The target is a DUF4440 domain-containing protein from Fulvivirga, and the sequence used here may represent just one domain. The binder is a helical minibinder of 70 residues.

Target sequence: MLSAVMPEVKSQSNMEKQNVENVVRRFIHGADARDIRQVDAVLNVNFRAVINRLFGGEDLSIMTKDLYLDLLKNGKIGGDQRQIEFLMTDIVGNYAVVKAKFKGKELLFTNYILLIRTIDNEWLMVTDLPHVEKP

Starting binder: MGVELNDAPLNVLHQMATGAGVEAADKFIEKLRNDPDQEKARRVANRLIKMVLSGAPDEEIKRLVDDYLS

Structure prediction before any mutation:
């Protein structure tokens, strides 16, 4: 008898990949819409946006979850309409890493995103490293 | 043909500058675009970005904008 278990295992692995990517989609769509509750729901409390030398600047900025949400709420970031292309989604145990492109109206993002799986089996973002350029 | 001085789109800079008020932000962007000293304009724009990403209160953003416009 050939392995009947392999299709179920592969289906569960594809489901977890889809779950991780859906968290990233909710993050991007939430930030584009400035939907604070949607963004809050996908970020771990210790989330950090790690932004290095944005727009040719010289500095590293590490943005807490609360600052990120405040900047969205006050309209200082967000408000785009980004199309999403996943380049890599890799899951090992309770960690995931995603590389994706987000193409907005005036900006092209290439981001590394780290996620963790909680004890309640939810995927949450803990780090976002955006590379930002003009399209 | 000139080299674009800063890498940030002007509408992105505008939304970051609105802590100074919309009319001040409009004038700020106009001056950034037209400043004969584009290296200074780039430094001012990058300072605004750093302040916003660091959570600077609107009073500090307004000070930067008003100082540049004066």
């Amino acid at each position: 008898m050939l392995s009947a278990v392999m299709p179920e295992v592969k289906s569960q692995s594809n489901m977890e990949k889809q779950n991780v990517e859906n968290v990233v989609r909710r993050f991007i769509h939430g930030a584009d819409a400035r939907d604070i509750r949607q963004v809050d729901a996908v970020l771990n409390v210790n989330f950090r946006a790690v932004i290095n030398r944005l727009f040719g600047g010289e500095d590293l900025s590490i943005m807490t979850k609360d600052l990120y949400l405040d900047l969205l709420k006050n309209g200082k970031i967000g408000g785009d309409q980004r199309q999403i292309e996943f380049l890599m989604t890799d899951i090992v145990g309770n960690y995931a890493v995603v590389k994706a492109k987000f193409k907005g109206k005036e900006l092209l993002f290439t981001n590394y995103i780290l996620l963790i799986r909680t004890i309640d089996n939810e995927w949450l973002m803990v780090t976002d490293l955006p590379h930002v350029e003009k399209p | 043909m000139g080299v674009e001085l800063n890498d940030a789109p002007l509408n992105v800079l505008h939304q970051m500058a609105t802590g100074a008020g919309v009319e001040a932000a409009d004038k700020f962007i106009e001056k950034l675009r037209n400043d004969p000293d584009q290296e200074k304009a780039r430094r001012v724009a990058n300072r605004l970005i750093k302040m916003v990403l660091s959570g600077a209160p609107d009073e500090e953003i307004k000070r930067l904008v008003d100082d540049y416009l004066s």

The site combines a largely hydrophobic patch of target strand and helix (I51, S61, M63, L67, L71) with loops carrying L54, F55, K76 and E106. Binder helix 1 starts out against target F55 and E106, helix 3 lies across the patch, and helix 4 reaches target K76. All structures and effects on binding are computed estimates, untested by experiment. Each mutant is built on the incumbent, the best design so far, and compared with it.

We begin with V12→A + K50→A. Binder V12 rests on target F55, while K50 forms a salt bridge with target D59. Predicted engagement of the target persists about unchanged, so the starting design stays. A12 still reaches F55, but A50 scarcely meets D59, which suggests that the salt bridge is dispensable here.

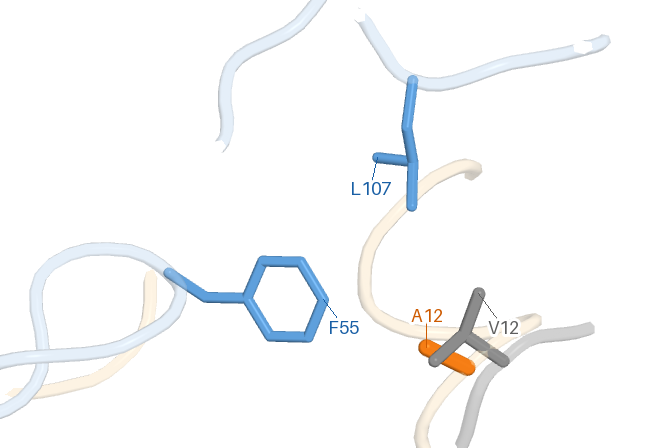
V12→A beside target F55 and L107, with the old side chain gray, the new one orange and target residues blue. Throughout, dashed lines are the polar contacts of just the one model drawn; the text counts only contacts that most of the models share.

In S54→T + I61→G, binder S54 only brushes target S61 and L67, and binder I61 grazes target K76. With these in place, predicted binding falls. T54 adds no contact, G61 leaves the target, and binder L53 trades target M63 for L54. Glycine may loosen helix 4, though the two effects cannot be separated.

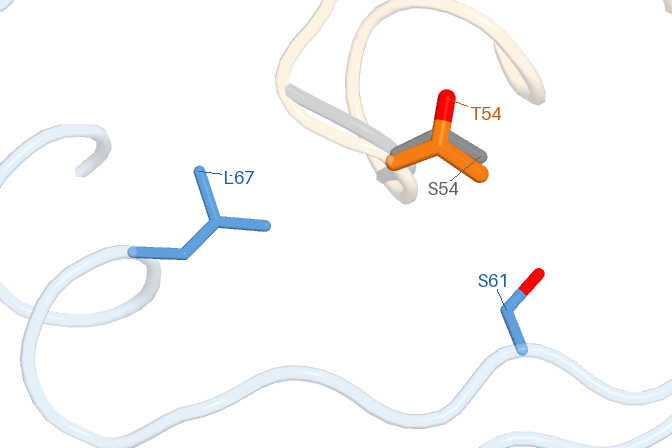
S54→T near target S61 and L67.

L53→T + D58→Q alters the helix 3 leucine lying on target I51, S61 and M63, and the helix 4 aspartate paired with target K76. The predicted call is much reduced binding. T53 hydrogen-bonds to S61 but loses I51, and Q58 holds K76 by a neutral hydrogen bond. These bonds probably compensate poorly for the lost hydrophobic contact and charge pairing.

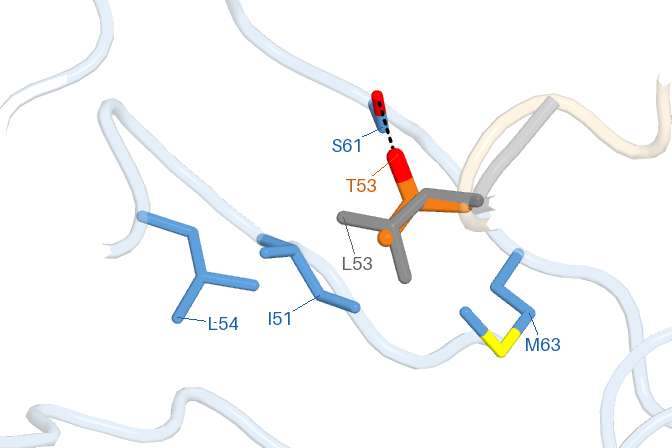
L53→T among target I51, L54, S61 and M63.

Next is D7→Y + V52→Y. Binder D7 skims target F55 and K134, and V52 sits against target L71 and K76. The model suggests that the pair hinders recognition. Y7 remains peripheral, while Y52 bonds to the K76 backbone and gives up L71. The ring may be too bulky for the valine's place.

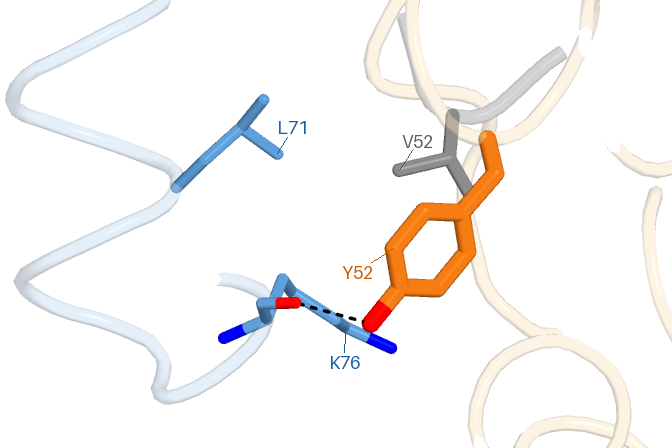
V52→Y beside target L71 and K76.

D7→L + A56→Q revisits position 7 and changes a binder loop alanine that lightly touches target K76. The modeled interaction is left essentially alone. L7 makes a backbone hydrogen bond to target K134, and Q56 stays as marginal as the alanine. Both positions seem to lie at the tolerant edge of the interface.

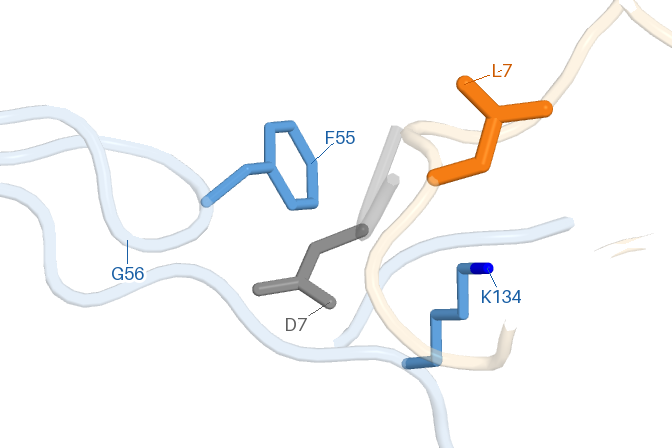
D7→L near target F55, G56 and K134.

V52→Y + S54→W puts two aromatics on helix 3, replacing the valine on target L71 and K76 and the serine near target S61. This renders the binder far less sticky in the prediction. Y52 behaves as before, and W54 leans on S61. The drop exceeds that of the earlier tyrosine mutant, hinting that tryptophan adds crowding.

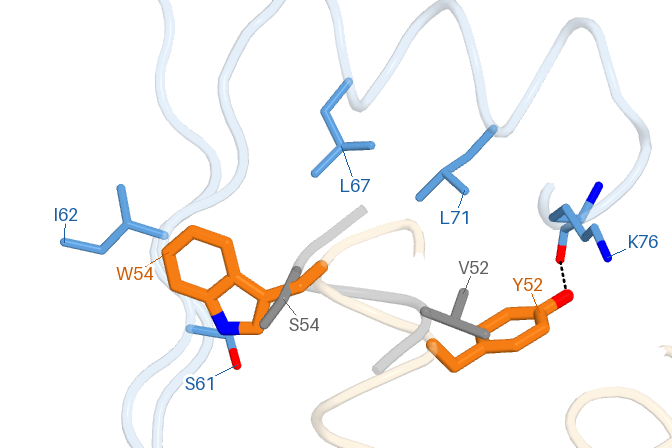
V52→Y + S54→W with target S61, I62, L67, L71 and K76.

P9→T + V12→T changes two helix 1 residues on target F55, of which the proline also touches target E106 and L107. Predicted engagement intensifies, and this mutant becomes the incumbent. Both threonines contact F55, although T9 lets go of E106 and L107. Binder E4 gains a backbone-to-backbone hydrogen bond with F55, and binder N46 bonds to target D59 and the E58 backbone. A small resettling of the binder may explain the gain, but neither threonine can be credited alone.

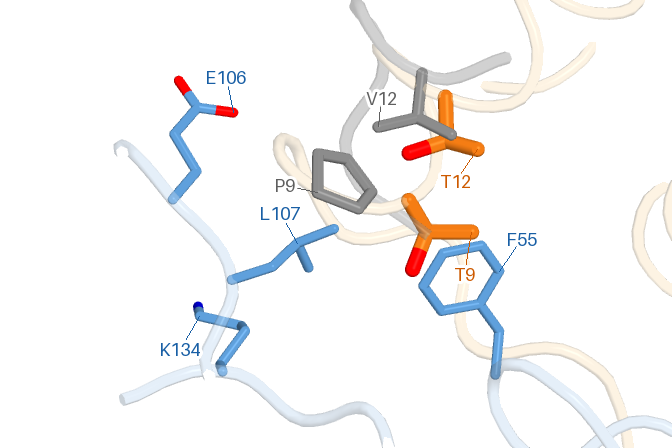
P9→T + V12→T with target F55, E106, L107 and K134.

In G2→F + L53→V, the binder's glycine hovers by target F55 to G57, and the leucine covers target I51, S61 and M63. Computed binding falls sharply. F2 finds no firm contact, and the E4 and T9 contacts with F55 disappear. V53, like threonine, misses I51, so a short branched side chain probably underfills this spot.

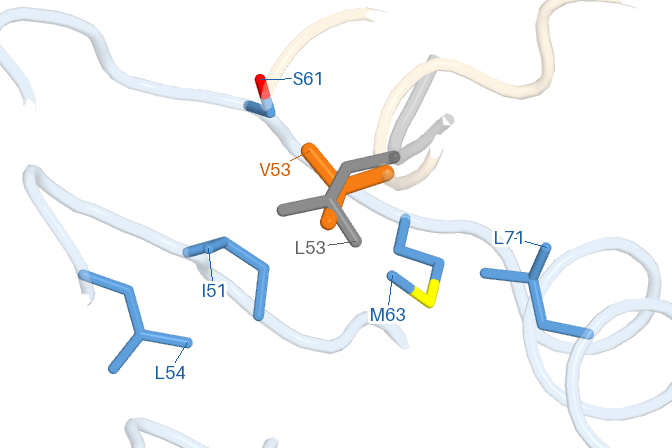
L53→V among target I51, L54, S61, M63 and L71.

K50→Y + V52→K replaces the binder lysine at target D59 and the valine at target L71 and K76. The prediction is a large loss of binding. The complex cannot be placed reliably, so there are no new contacts to read. A lysine beside K76 could be repelled, but that is conjecture.

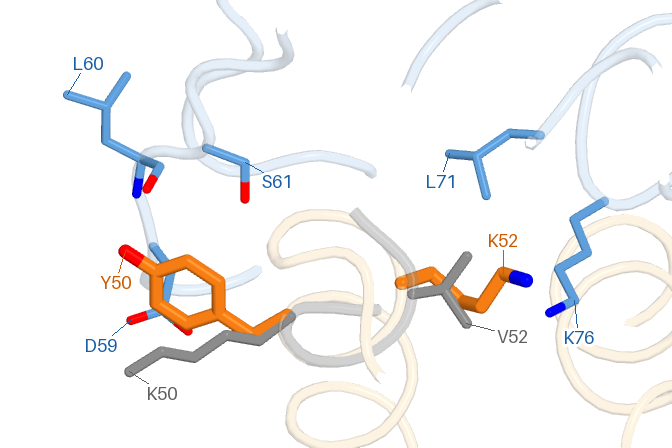
K50→Y + V52→K laid onto the incumbent's pose, with target D59, L60, S61, L71 and K76.

N46→E + S54→N takes the binder asparagine bonded to target E58 and D59, and the serine bordering target L67. Modeled recognition is hardly affected, and the incumbent stands. E46 keeps the backbone bond and touches target G57, but brings negative charge close to E58 and D59. N54 hydrogen-bonds to target S61, perhaps offsetting that repulsion.

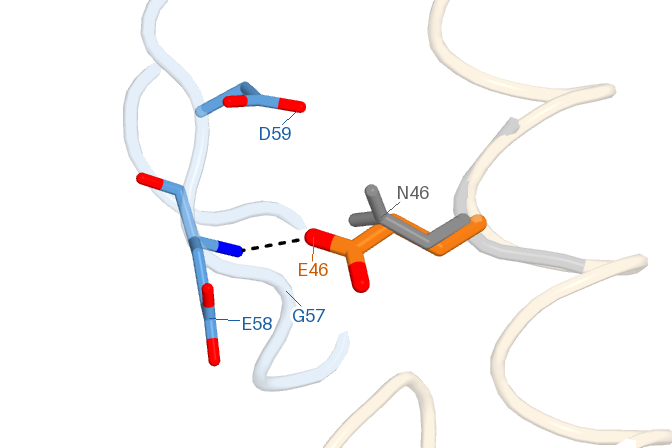
N46→E beside target G57, E58 and D59.

M16→Q + G55→T involves two faint contacts: the helix 1 methionine with target L54 and K76, and the binder loop glycine with target L67. The predicted interaction weakens greatly. No dependable pose emerges, and the old contacts don't explain why. The methionine might support the binder's fold, or the turn after helix 3 might need glycine.

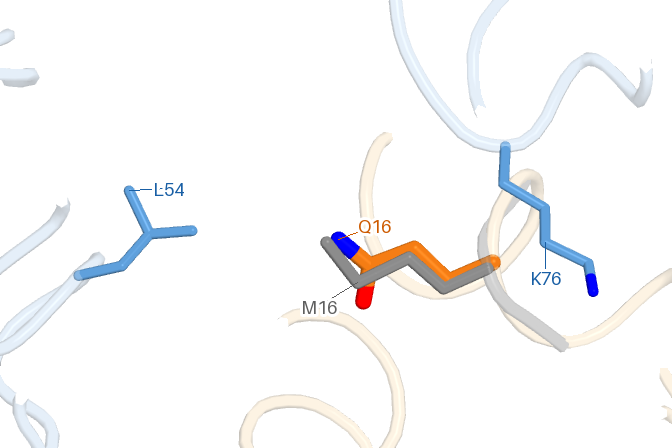
M16→Q laid onto the incumbent's pose, near target L54 and K76.

With E4→V + L53→E, we change the binder residue whose backbone bonds to target F55, and again the leucine on target I51, S61 and M63. The binder comes out less sticky in the model. V4 loses that bond and lies against target P135. E53 bonds to S61 but abandons I51, and a carboxylate is probably unwelcome in so hydrophobic a setting.

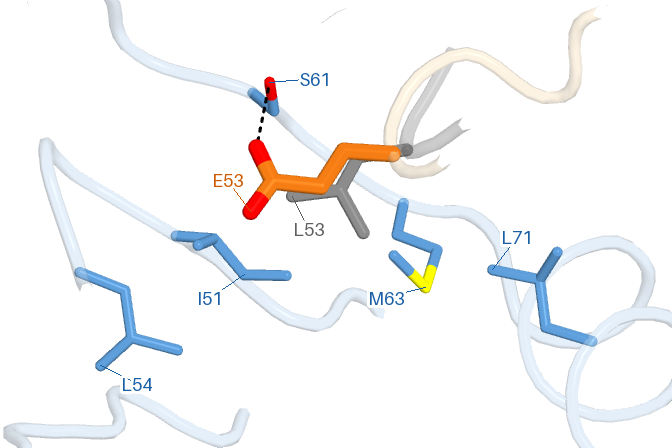
L53→E among target I51, L54, S61, M63 and L71.

N46→H + D58→Q alters the binder's links to target E58 and D59 and its salt bridge to target K76. Predicted engagement wanes markedly. H46 retains only the D59 bond, and Q58 again makes a neutral bond to K76. Both mutants carrying Q58 fare badly, which implicates the lost charge without isolating it.

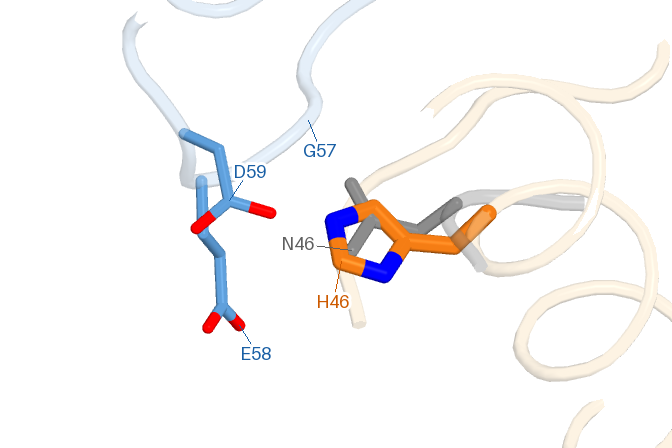
N46→H beside target G57, E58 and D59.

A17→V + G19→A changes two helix 1 residues with no lasting target contact. Predicted binding rises, and this mutant takes over as the incumbent. Neither new side chain reaches the target, yet binder Q15 now bonds to the backbone of target K76 and G78. Binder I61 settles on K76, while V52 leaves target L71. The effect is presumably indirect: alanine favors a helix more than glycine does, and valine may adjust internal packing.

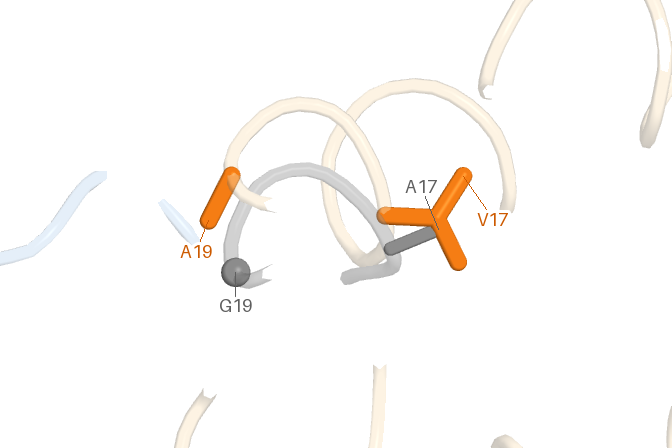
A17→V + G19→A, with no target residue close enough to be drawn.

T12→I + G55→K replaces the binder threonine on target F55 and the loop glycine near target L67. The predicted call is a steep reduction in binding. I12 keeps F55 and K55 contacts L67, but binder N46 loses both hydrogen bonds, and Q15 exchanges the K76 backbone for target R34. As with G55→T, removing glycine may distort the turn, though isoleucine could contribute.

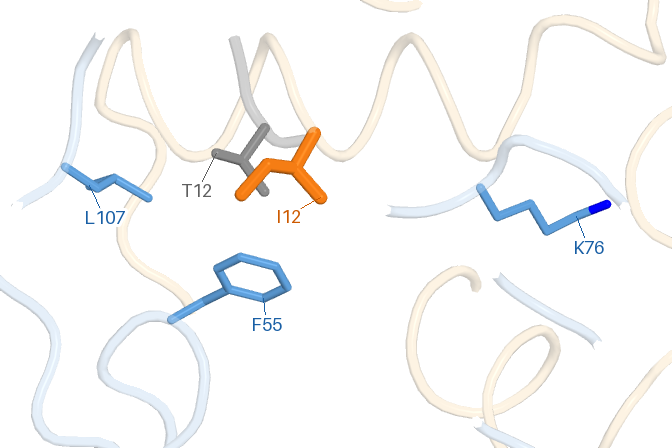
T12→I with target F55, K76 and L107.

L53→F + S54→N changes the binder leucine on target I51, S61 and M63 and its neighbor near target L67. The model suggests little effect on recognition, so the incumbent remains. F53 contacts target I51, L54 and M63, while N54 bonds to S61. Of the replacements at 53, only phenylalanine keeps I51, consistent with a need for hydrophobic reach.

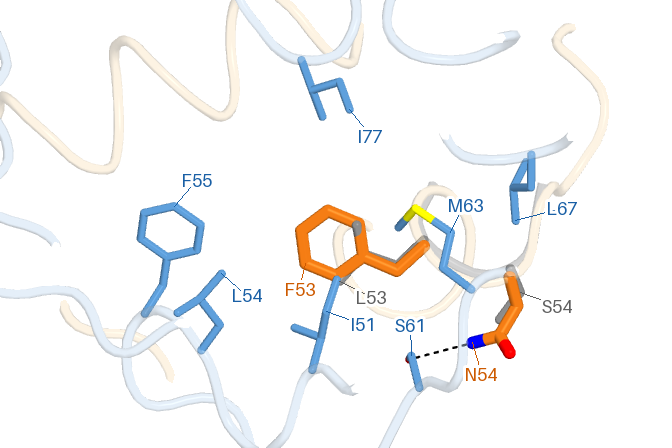
L53→F + S54→N with target I51, L54, F55, S61, M63, L67 and I77.

The best design overall carries P9→T + V12→T + A17→V + G19→A. It is predicted to bind far better than the start, with a confidently modeled interface.

Final binder: MGVELNDATLNTLHQMVTAAGVEAADKFIEKLRNDPDQEKARRVANRLIKMVLSGAPDEEIKRLVDDYLS

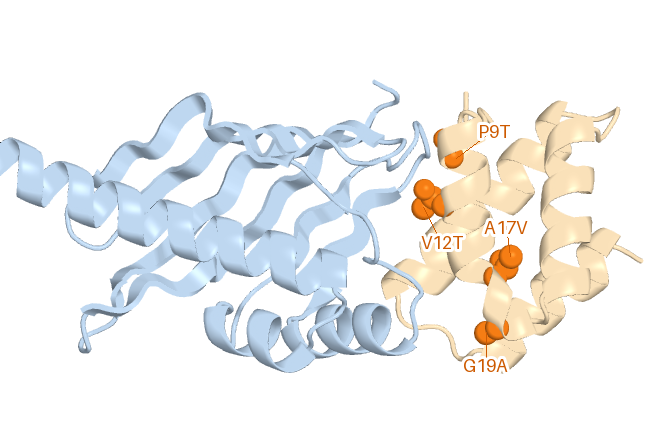
The final complex, with the target pale blue, the binder pale orange and side chains that differ from the start as orange spheres.

For this target, the predictions favor a large hydrophobic residue at binder position 53, leucine or phenylalanine, reaching target I51 and M63. Around target K76 they favor an aspartate at 58, a compact valine at 52, isoleucine at 61 and a glutamine at 15 that bonds to the loop's backbone. Target F55 is well served by threonines at 9 and 12 and by the binder's backbone at 4. Binder N11 supplies a hydrogen bond to target E106, and N46 supplies bonds to target E58 and D59. Away from the interface, valine at 17 and alanine at 19 are favored together.

The predictions argue against short or charged residues at binder position 53, tyrosine or lysine at 52, tryptophan at 54, neutralizing D58 and replacing G55. Every substitution came paired with another, so these preferences are inferences, firmest where several mutants agree.